# Side-chain replacements in a minibinder for CheW

The target is the chemotaxis protein CheW from Hyphomicrobiales.

Target sequence: MTHAADQRRGFVTVEIAGQLFGIAIERVREVFAPERITRVPLSGEEIAGVLNLRGRIVTAIDMRVRLGRPRSDPSATRMAIGVEKSHEDFALLVDRPGDVIEMDVSAIEPTPATLDKSWHVFVEGVYRLEDRLMLILDVDRAIGGDELADAA

Starting minibinder: MKKITSKELMQRAKEIFKKSKDFDEFIEKMTELAEENPEVVKSAGEKGSFEYVKLVKEFIEER

Structure prediction before any mutation:
Amino acid sequence: MTHAADQRRGFVTVEIAGQLFGIAIERVREVFAPERITRVPLSGEEIAGVLNLRGRIVTAIDMRVRLGRPRSDPSATRMAIGVEKSHEDFALLVDRPGDVIEMDVSAIEPTPATLDKSWHVFVEGVYRLEDRLMLILDVDRAIGGDELADAA
Amino acid sequence: MKKITSKELMQRAKEIFKKSKDFDEFIEKMTELAEENPEVVKSAGEKGSFEYVKLVKEFIEER
């Protein structure tokens, strides 16, 4: 095995609407159970609201909504993955946290053509686990908000 | 449906930010502003929504 082919990457696994996703571990700042999410009326549907994380106010993104899936039951316990984009803190709301795994970069496959087309923008590639497929999440696109700045 | 520009909308949002005493008043006044200017709000899209939430976060942090 060549030196270049021996690169490994770590991922935090999560479940969203029954699908397993991997989030690159270098993008994960924290994993936590959100205590209270304050709704922000008039914000986009994908924004669940804001929450206080140890004195920092972060924007909570509903990953089910981002992926075009029904919201969770309000009584369901969810987890949050703390991430940063452009010096702003965000929390990705997911159904369940999973494990931390490592894998060879060479085993990452292109996103299958059979995957829901609306999900392609959020998925960077896939990794086959023994009996499941893990979708590698594009964190920046999952957060969103990347349109042009106001012309002020 | 052009009543004001997005620049003017943001200026009014900043005035509401300054004048509001608590979160409920801030949200109520921002809702009124958005209802008066639906096409400007719609044209702001996802980026506009994220900028609005950023202003909300600043409001909470200052109180």

No binding was measured; every structure and effect described here is a computed prediction.

## 1. A34G

Q: What does A34G, in the binder's second helix, do to the starting design?

A: The predicted effect is positive, and this variant becomes the reference. The alanine rests against the target's loop residue L42, which glycine hardly reaches. Binder L9 and L33 now meet L42 and binder M30 meets target P41, although F23 leaves target T38. Removing the methyl group may let the loop settle closer among these hydrophobic side chains.

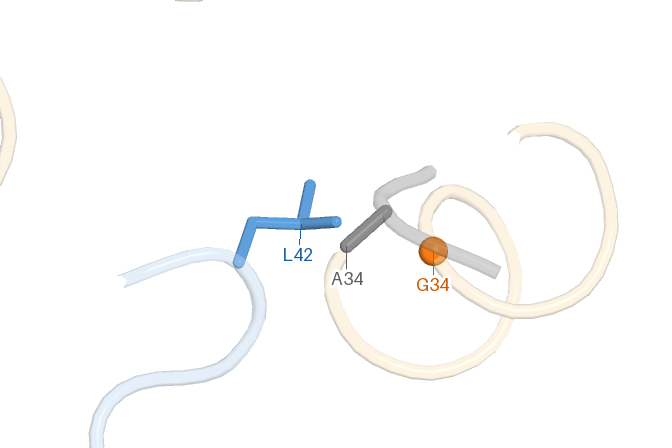
A34G beside target L42, with the old binder laid onto the new pose, the old side chain gray, the new one orange and target residues blue. Here and below, any dashes link polar atoms that lie close in one sampled model; the discussion ignores those that don't recur across predictions.

## 2. K57L

Q: How does the binder respond to K57L in its fourth helix?

A: The predicted effect is strongly negative. The lysine lies across target strand residues V50, I57 and V58, donates a hydrogen bond to T59 and forms a salt bridge with E88. With leucine, the binder has no reliably placed pose. Leucine offers hydrocarbon but no charged tip, so those polar interactions probably help to locate the binder.

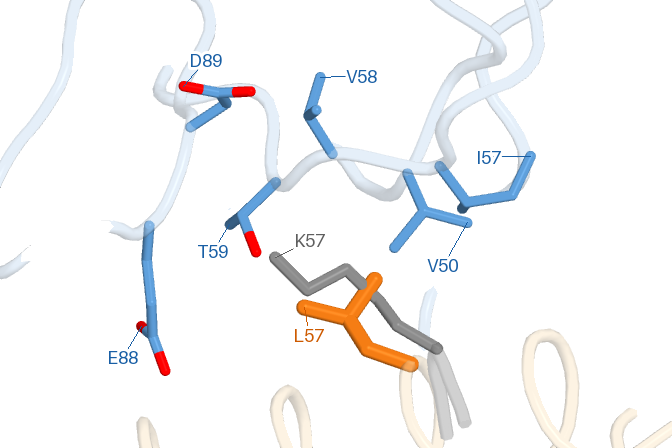
K57L among target V50, I57, V58, T59, E88 and D89.

## 3. L9M, L33F and V56A

Q: What happens when L9M, L33F and V56A are combined?

A: Together they have a large negative predicted effect. Both binder leucines touch target L42, whereas M9 only grazes it and F33 has no lasting target contact. A56 still meets target V40, with a smaller side chain. A poorer hydrophobic fit around this loop is plausible, but no single replacement can be blamed.

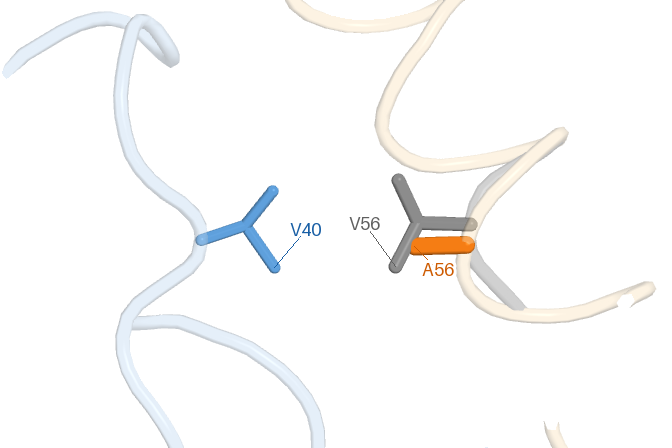
V56A next to target V40.

## 4. E46D

Q: What comes of E46D, which shortens an acidic side chain in the fourth helix?

A: The prediction is negative. The binder's glutamate forms a salt bridge with target R66, rests on G145 and hydrogen-bonds to its backbone. Aspartate keeps the hydrogen bond but loses the bridge and the packing, while staying near the like charge of the target's own E46. It seems too short to reach the arginine that offsets this repulsion.

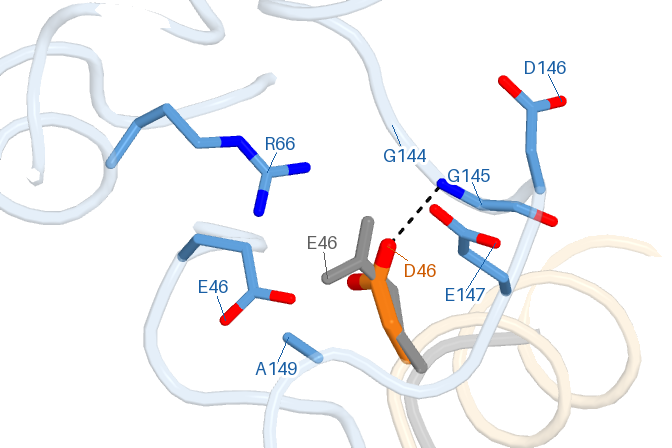
E46D with target E46, R66, G144, G145, D146, E147 and A149.

## 5. T31D

Q: How does T31D in the second helix compare with the reference?

A: Its predicted effect is positive, so the reference now carries A34G and T31D. The threonine simply touches target P41. Aspartate keeps that contact and adds a salt bridge with target R39. The charge pair likely outweighs the contacts lost by binder L9 with target L42 and by binder V41 with target S43.

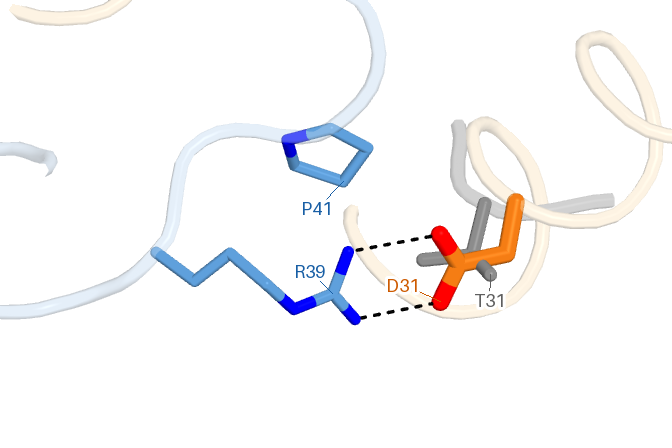
T31D alongside target R39 and P41.

## 6. E46F, F50W and E61Q

Q: What do E46F, F50W and E61Q do together in the fourth helix?

A: The combination is strongly negative in the prediction. F46 touches target L42 and gives up the glutamate's links to R66 and G145. W50 stays on target F90 and I143 but loses the phenylalanine's contacts with I47 and I61. Q61 meets target I57 as before. Binder K57 also loses its bridge to target E88, so the extra aromatic bulk may disturb the whole helix.

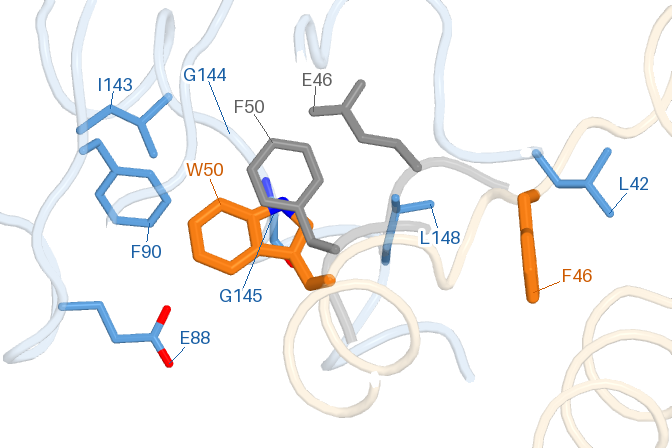
F50W and E46F with target L42, E88, F90, I143, G144, G145 and L148.

## 7. F50Y, V56R and K57T

Q: How does a variant with F50Y, V56R and K57T fare?

A: A large negative effect is predicted. Y50 remains against target I47 and F90 and adds a hydrogen bond to the I143 backbone. R56 touches target V40, as the valine does. Of the lysine's partners, the short T57 retains only target I57. Losing T59 and E88 there is a likely cause, in line with variant 2.

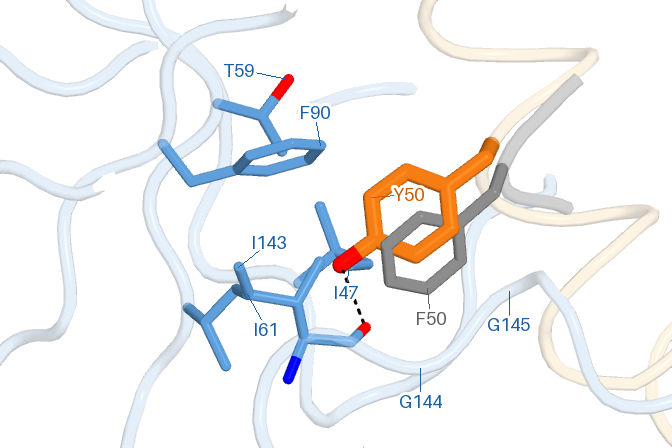
F50Y amid target I47, T59, I61, F90, I143, G144 and G145.

## 8. V40K

Q: What is the effect of V40K in the binder's third helix?

A: It is predicted to be strongly negative. The valine packs against target L42, while lysine finds no stable partner on the target. Farther away, binder E61 leaves target I57. A long, charged side chain is probably a poor substitute for a compact hydrophobic one beside the leucine.

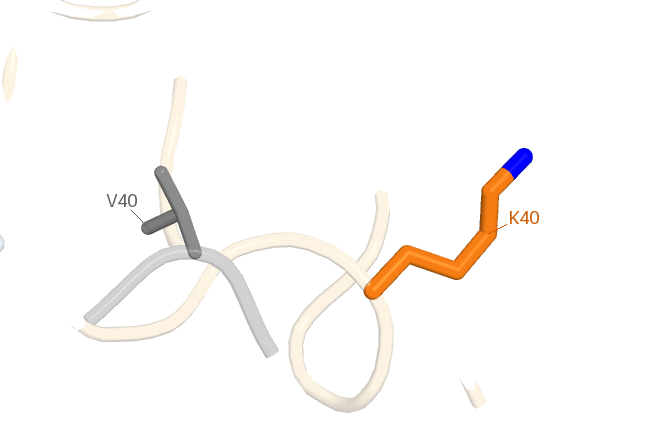
V40K, with the old binder laid onto the new pose and no target residue close enough to draw.

## 9. K47E, F50Y and K57L

Q: Where do K47E, F50Y and K57L take the design?

A: The predicted effect is large and negative, and the binder shifts on the target. K47 lies against target E147; its replacement, a glutamate of like charge, makes no persistent contact. Y50 leaves the hydrophobic patch around target F90, and L57 touches V50 and I57 without the lysine's polar bonds. Binder E46 loses target R66 too. Variant 2 suggests that K57L could be enough to explain this.

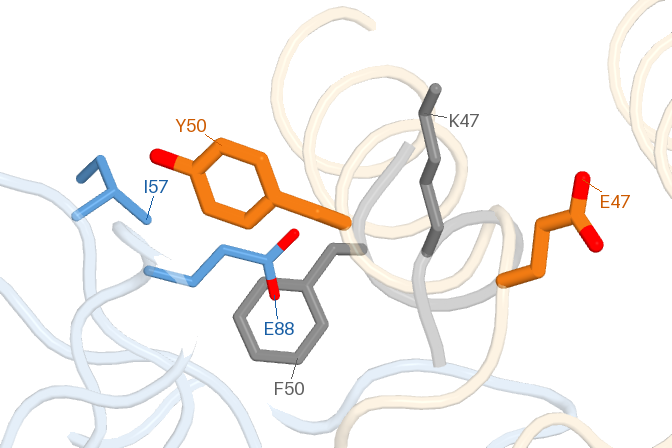
F50Y and K47E with target I57 and E88, the old binder laid onto the new pose.

## 10. I27L, K54R and K57N

Q: What follows from I27L, K54R and K57N?

A: This set has a negative predicted effect. L27 takes over the isoleucine's contact with target P41. K54 rests against target E88, but R54 only brushes it. N57 keeps target I57 and loses V50, V58, T59 and E88. Neither the arginine nor the neutral asparagine appears to stand in for the lysine at 57.

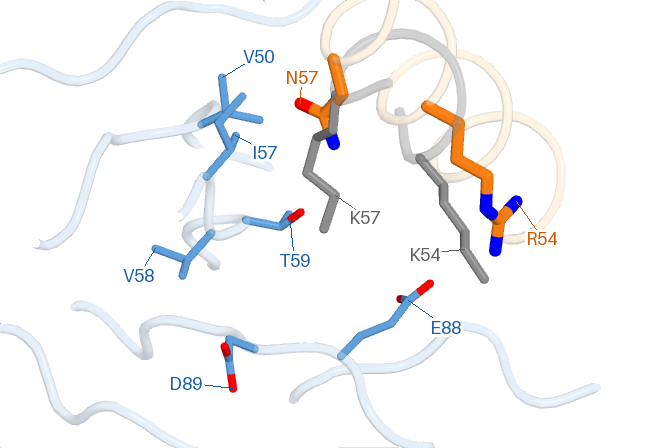
K57N and K54R near target V50, I57, V58, T59, E88 and D89.

## 11. V40Q

Q: What does the neutral, polar replacement V40Q do?

A: The predicted effect is strongly negative. Glutamine does not maintain the valine's contact with target L42, and a new salt bridge between binder K47 and target E147 fails to compensate. Since lysine and glutamine both do poorly here, losing valine's shape and hydrophobicity is a likelier cause than charge.

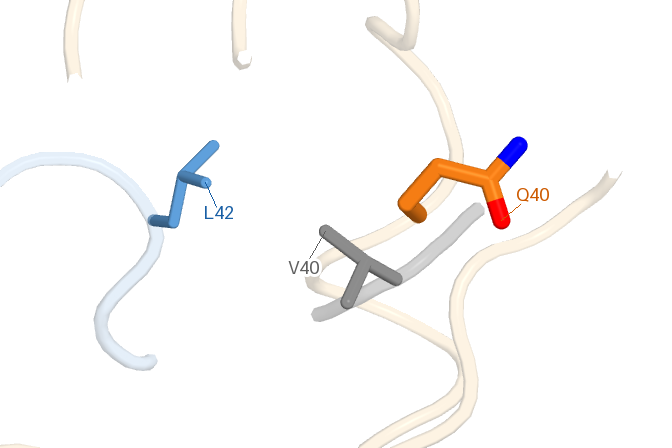
V40Q near target L42.

## 12. M1G, F50Y and Y52F

Q: What is the result of combining M1G, F50Y and Y52F?

A: The predicted effect is positive, and all three join the reference. Position 1 has no regular target contact before or after. Y50 keeps target I47, F90 and G145, gives up I61 among others, and hydrogen-bonds to the I143 backbone. F52 keeps target L42 but drops the tyrosine's contacts with V40 and P41, including a backbone hydrogen bond.

The new bond from Y50 may help, though the credit cannot be divided. The earlier variants with F50Y also replaced K57, which may have masked any benefit.

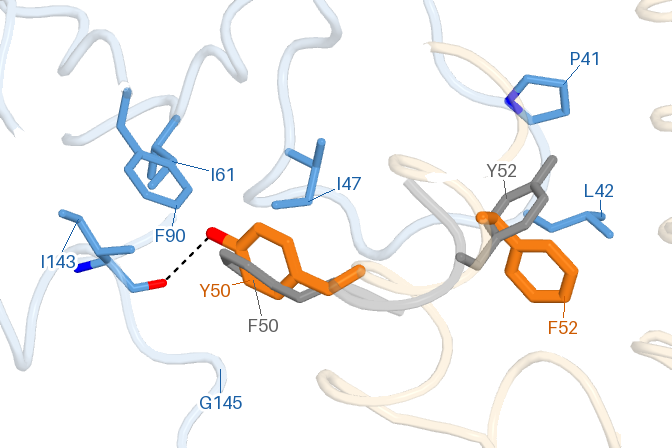
F50Y and Y52F with target P41, L42, I47, I61, F90, I143 and G145.

## 13. D31G, E46P and V53A

Q: How do D31G, E46P and V53A affect the design?

A: The prediction shows a large negative effect. G31 cannot form the salt bridge to target R39, and P46 loses both the bridge to R66 and the hydrogen bond to G145. A53 keeps target V40 but no longer reaches T59. Any of these losses could contribute, as could proline's tendency to disrupt helices.

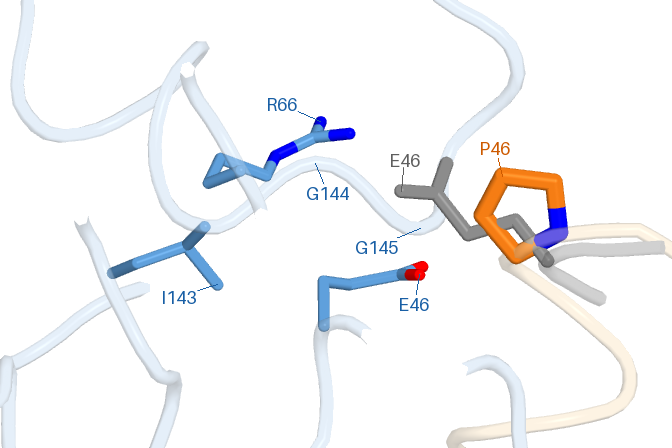
E46P with target E46, R66, I143, G144 and G145.

## 14. F52W

Q: What does the larger ring of F52W change?

A: The predicted effect is essentially neutral, and the reference keeps F52. Tryptophan sits against target L42 just as phenylalanine does, and binder V56 picks up target P41. There seems to be room for a bigger aromatic group, with little to gain from it.

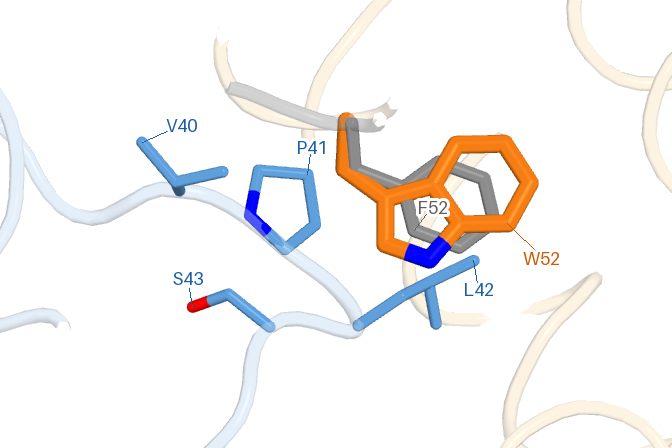
F52W beside target V40, P41, L42 and S43.

## 15. G34R, E46Q and K57T

Q: How does the design respond to G34R, E46Q and K57T?

A: Their joint predicted effect is strongly negative. R34 reaches target L42 but brings a positive charge close to R39. Q46 hydrogen-bonds to the target backbone at I143 and G145, yet lacks the bridge to R66. T57 again keeps only target I57. The added repulsion and lost charge pairs probably outweigh the new contacts.

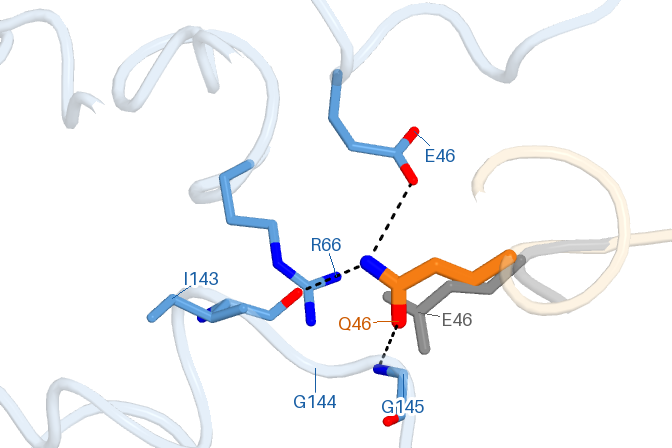
E46Q with target E46, R66, I143, G144 and G145.

## 16. E46K

Q: What happens when E46K reverses the charge at this binder position?

A: A negative effect is predicted. Lysine might be expected to pair with target E46, but instead sits near the positive R66 and loses the glutamate's contacts with G144 and G145. Taken with E46D, this suggests that the site needs both negative charge and sufficient reach.

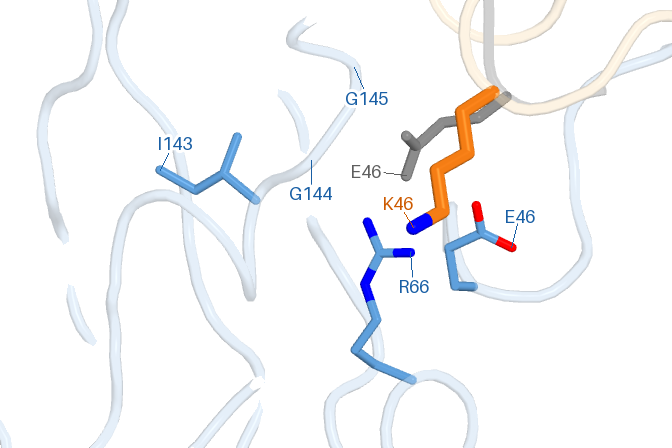
E46K with target E46, R66, I143, G144 and G145.

## 17. G34D

Q: What does G34D do in the second helix?

A: The predicted effect is negative. Where glycine scarcely meets the target, aspartate touches P41 and L42 and hydrogen-bonds to the L42 backbone. However, binder E46 loses its packing against target G144 and G145, and binder K57 loses its bridge to E88. Filling this space may nudge the fourth helix out of its preferred position.

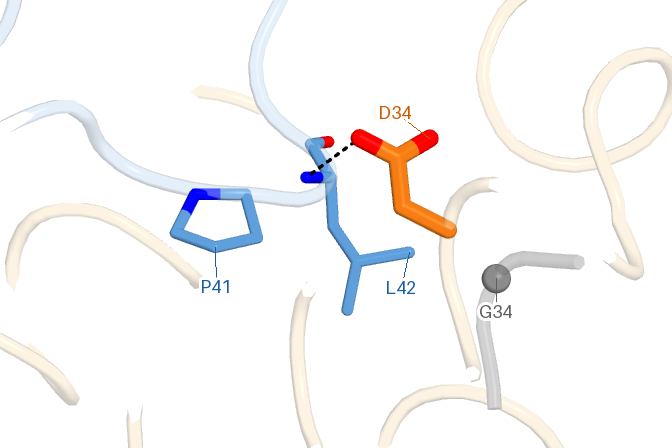
G34D against target P41 and L42.

## 18. G34M

Q: And what of the hydrophobic replacement G34M?

A: Here the predicted effect is strongly negative. Methionine adds packing with target P41 and L42, so the contacts alone do not explain the result. Glycine also outperforms alanine and aspartate, which suggests that the target's loop needs this space left open.

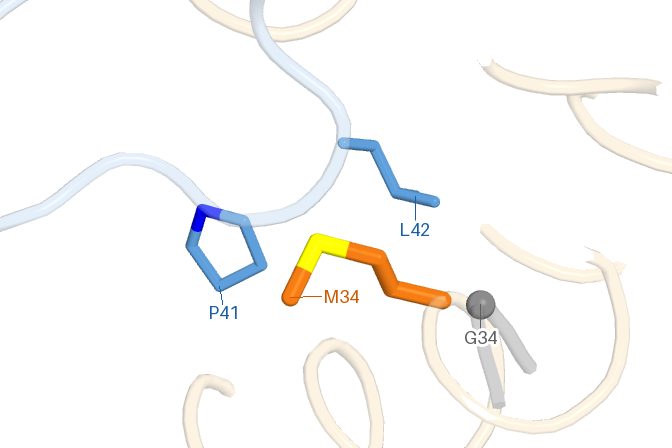
G34M against target P41 and L42.

## The final design

The best design is variant 12, carrying M1G, T31D, A34G, F50Y and Y52F. Its interface is modelled with confidence, and the predicted effect relative to the start is large and positive.

Final sequence: GKKITSKELMQRAKEIFKKSKDFDEFIEKMDELGEENPEVVKSAGEKGSYEFVKLVKEFIEER

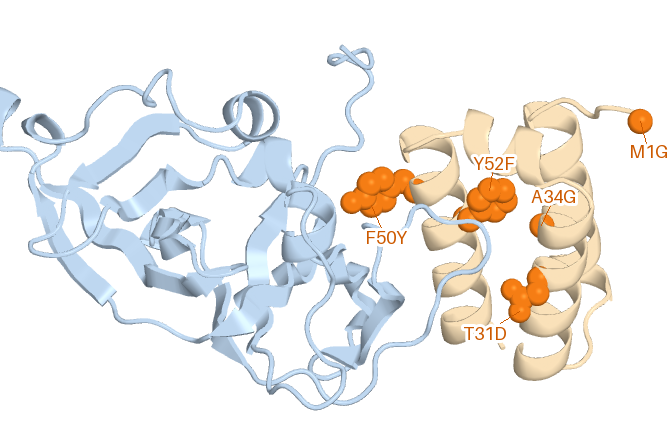
The final complex, with the target pale blue, the binder pale orange and side chains that differ from the start as orange spheres.

## What CheW wants from a binder

The predictions favor a fourth helix held by long, charged side chains. Lysine at binder position 57 spans the target's hydrophobic strand surface and reaches T59 and E88, while glutamate at 46 reaches R66 and the G145 backbone. Between them, an aromatic ring at 50 covers target I47 and F90, with tyrosine also bonding to the I143 backbone. V53 and V56 supply hydrophobic contact with target V40.

Around the target's P41–L42 loop, the predictions favor aspartate at binder position 31 to pair with R39, glycine at 34, and hydrophobic neighbors such as I27, M30 and either phenylalanine or tryptophan at 52. Valine at binder position 40 is worth keeping, although its direct contact with L42 is absent from the final model.

They argue against long polar residues at 40, shortening or reversing the charged side chain at 46, and removing the charge at 57. They also disfavor filling the space at 34, even when doing so adds contacts.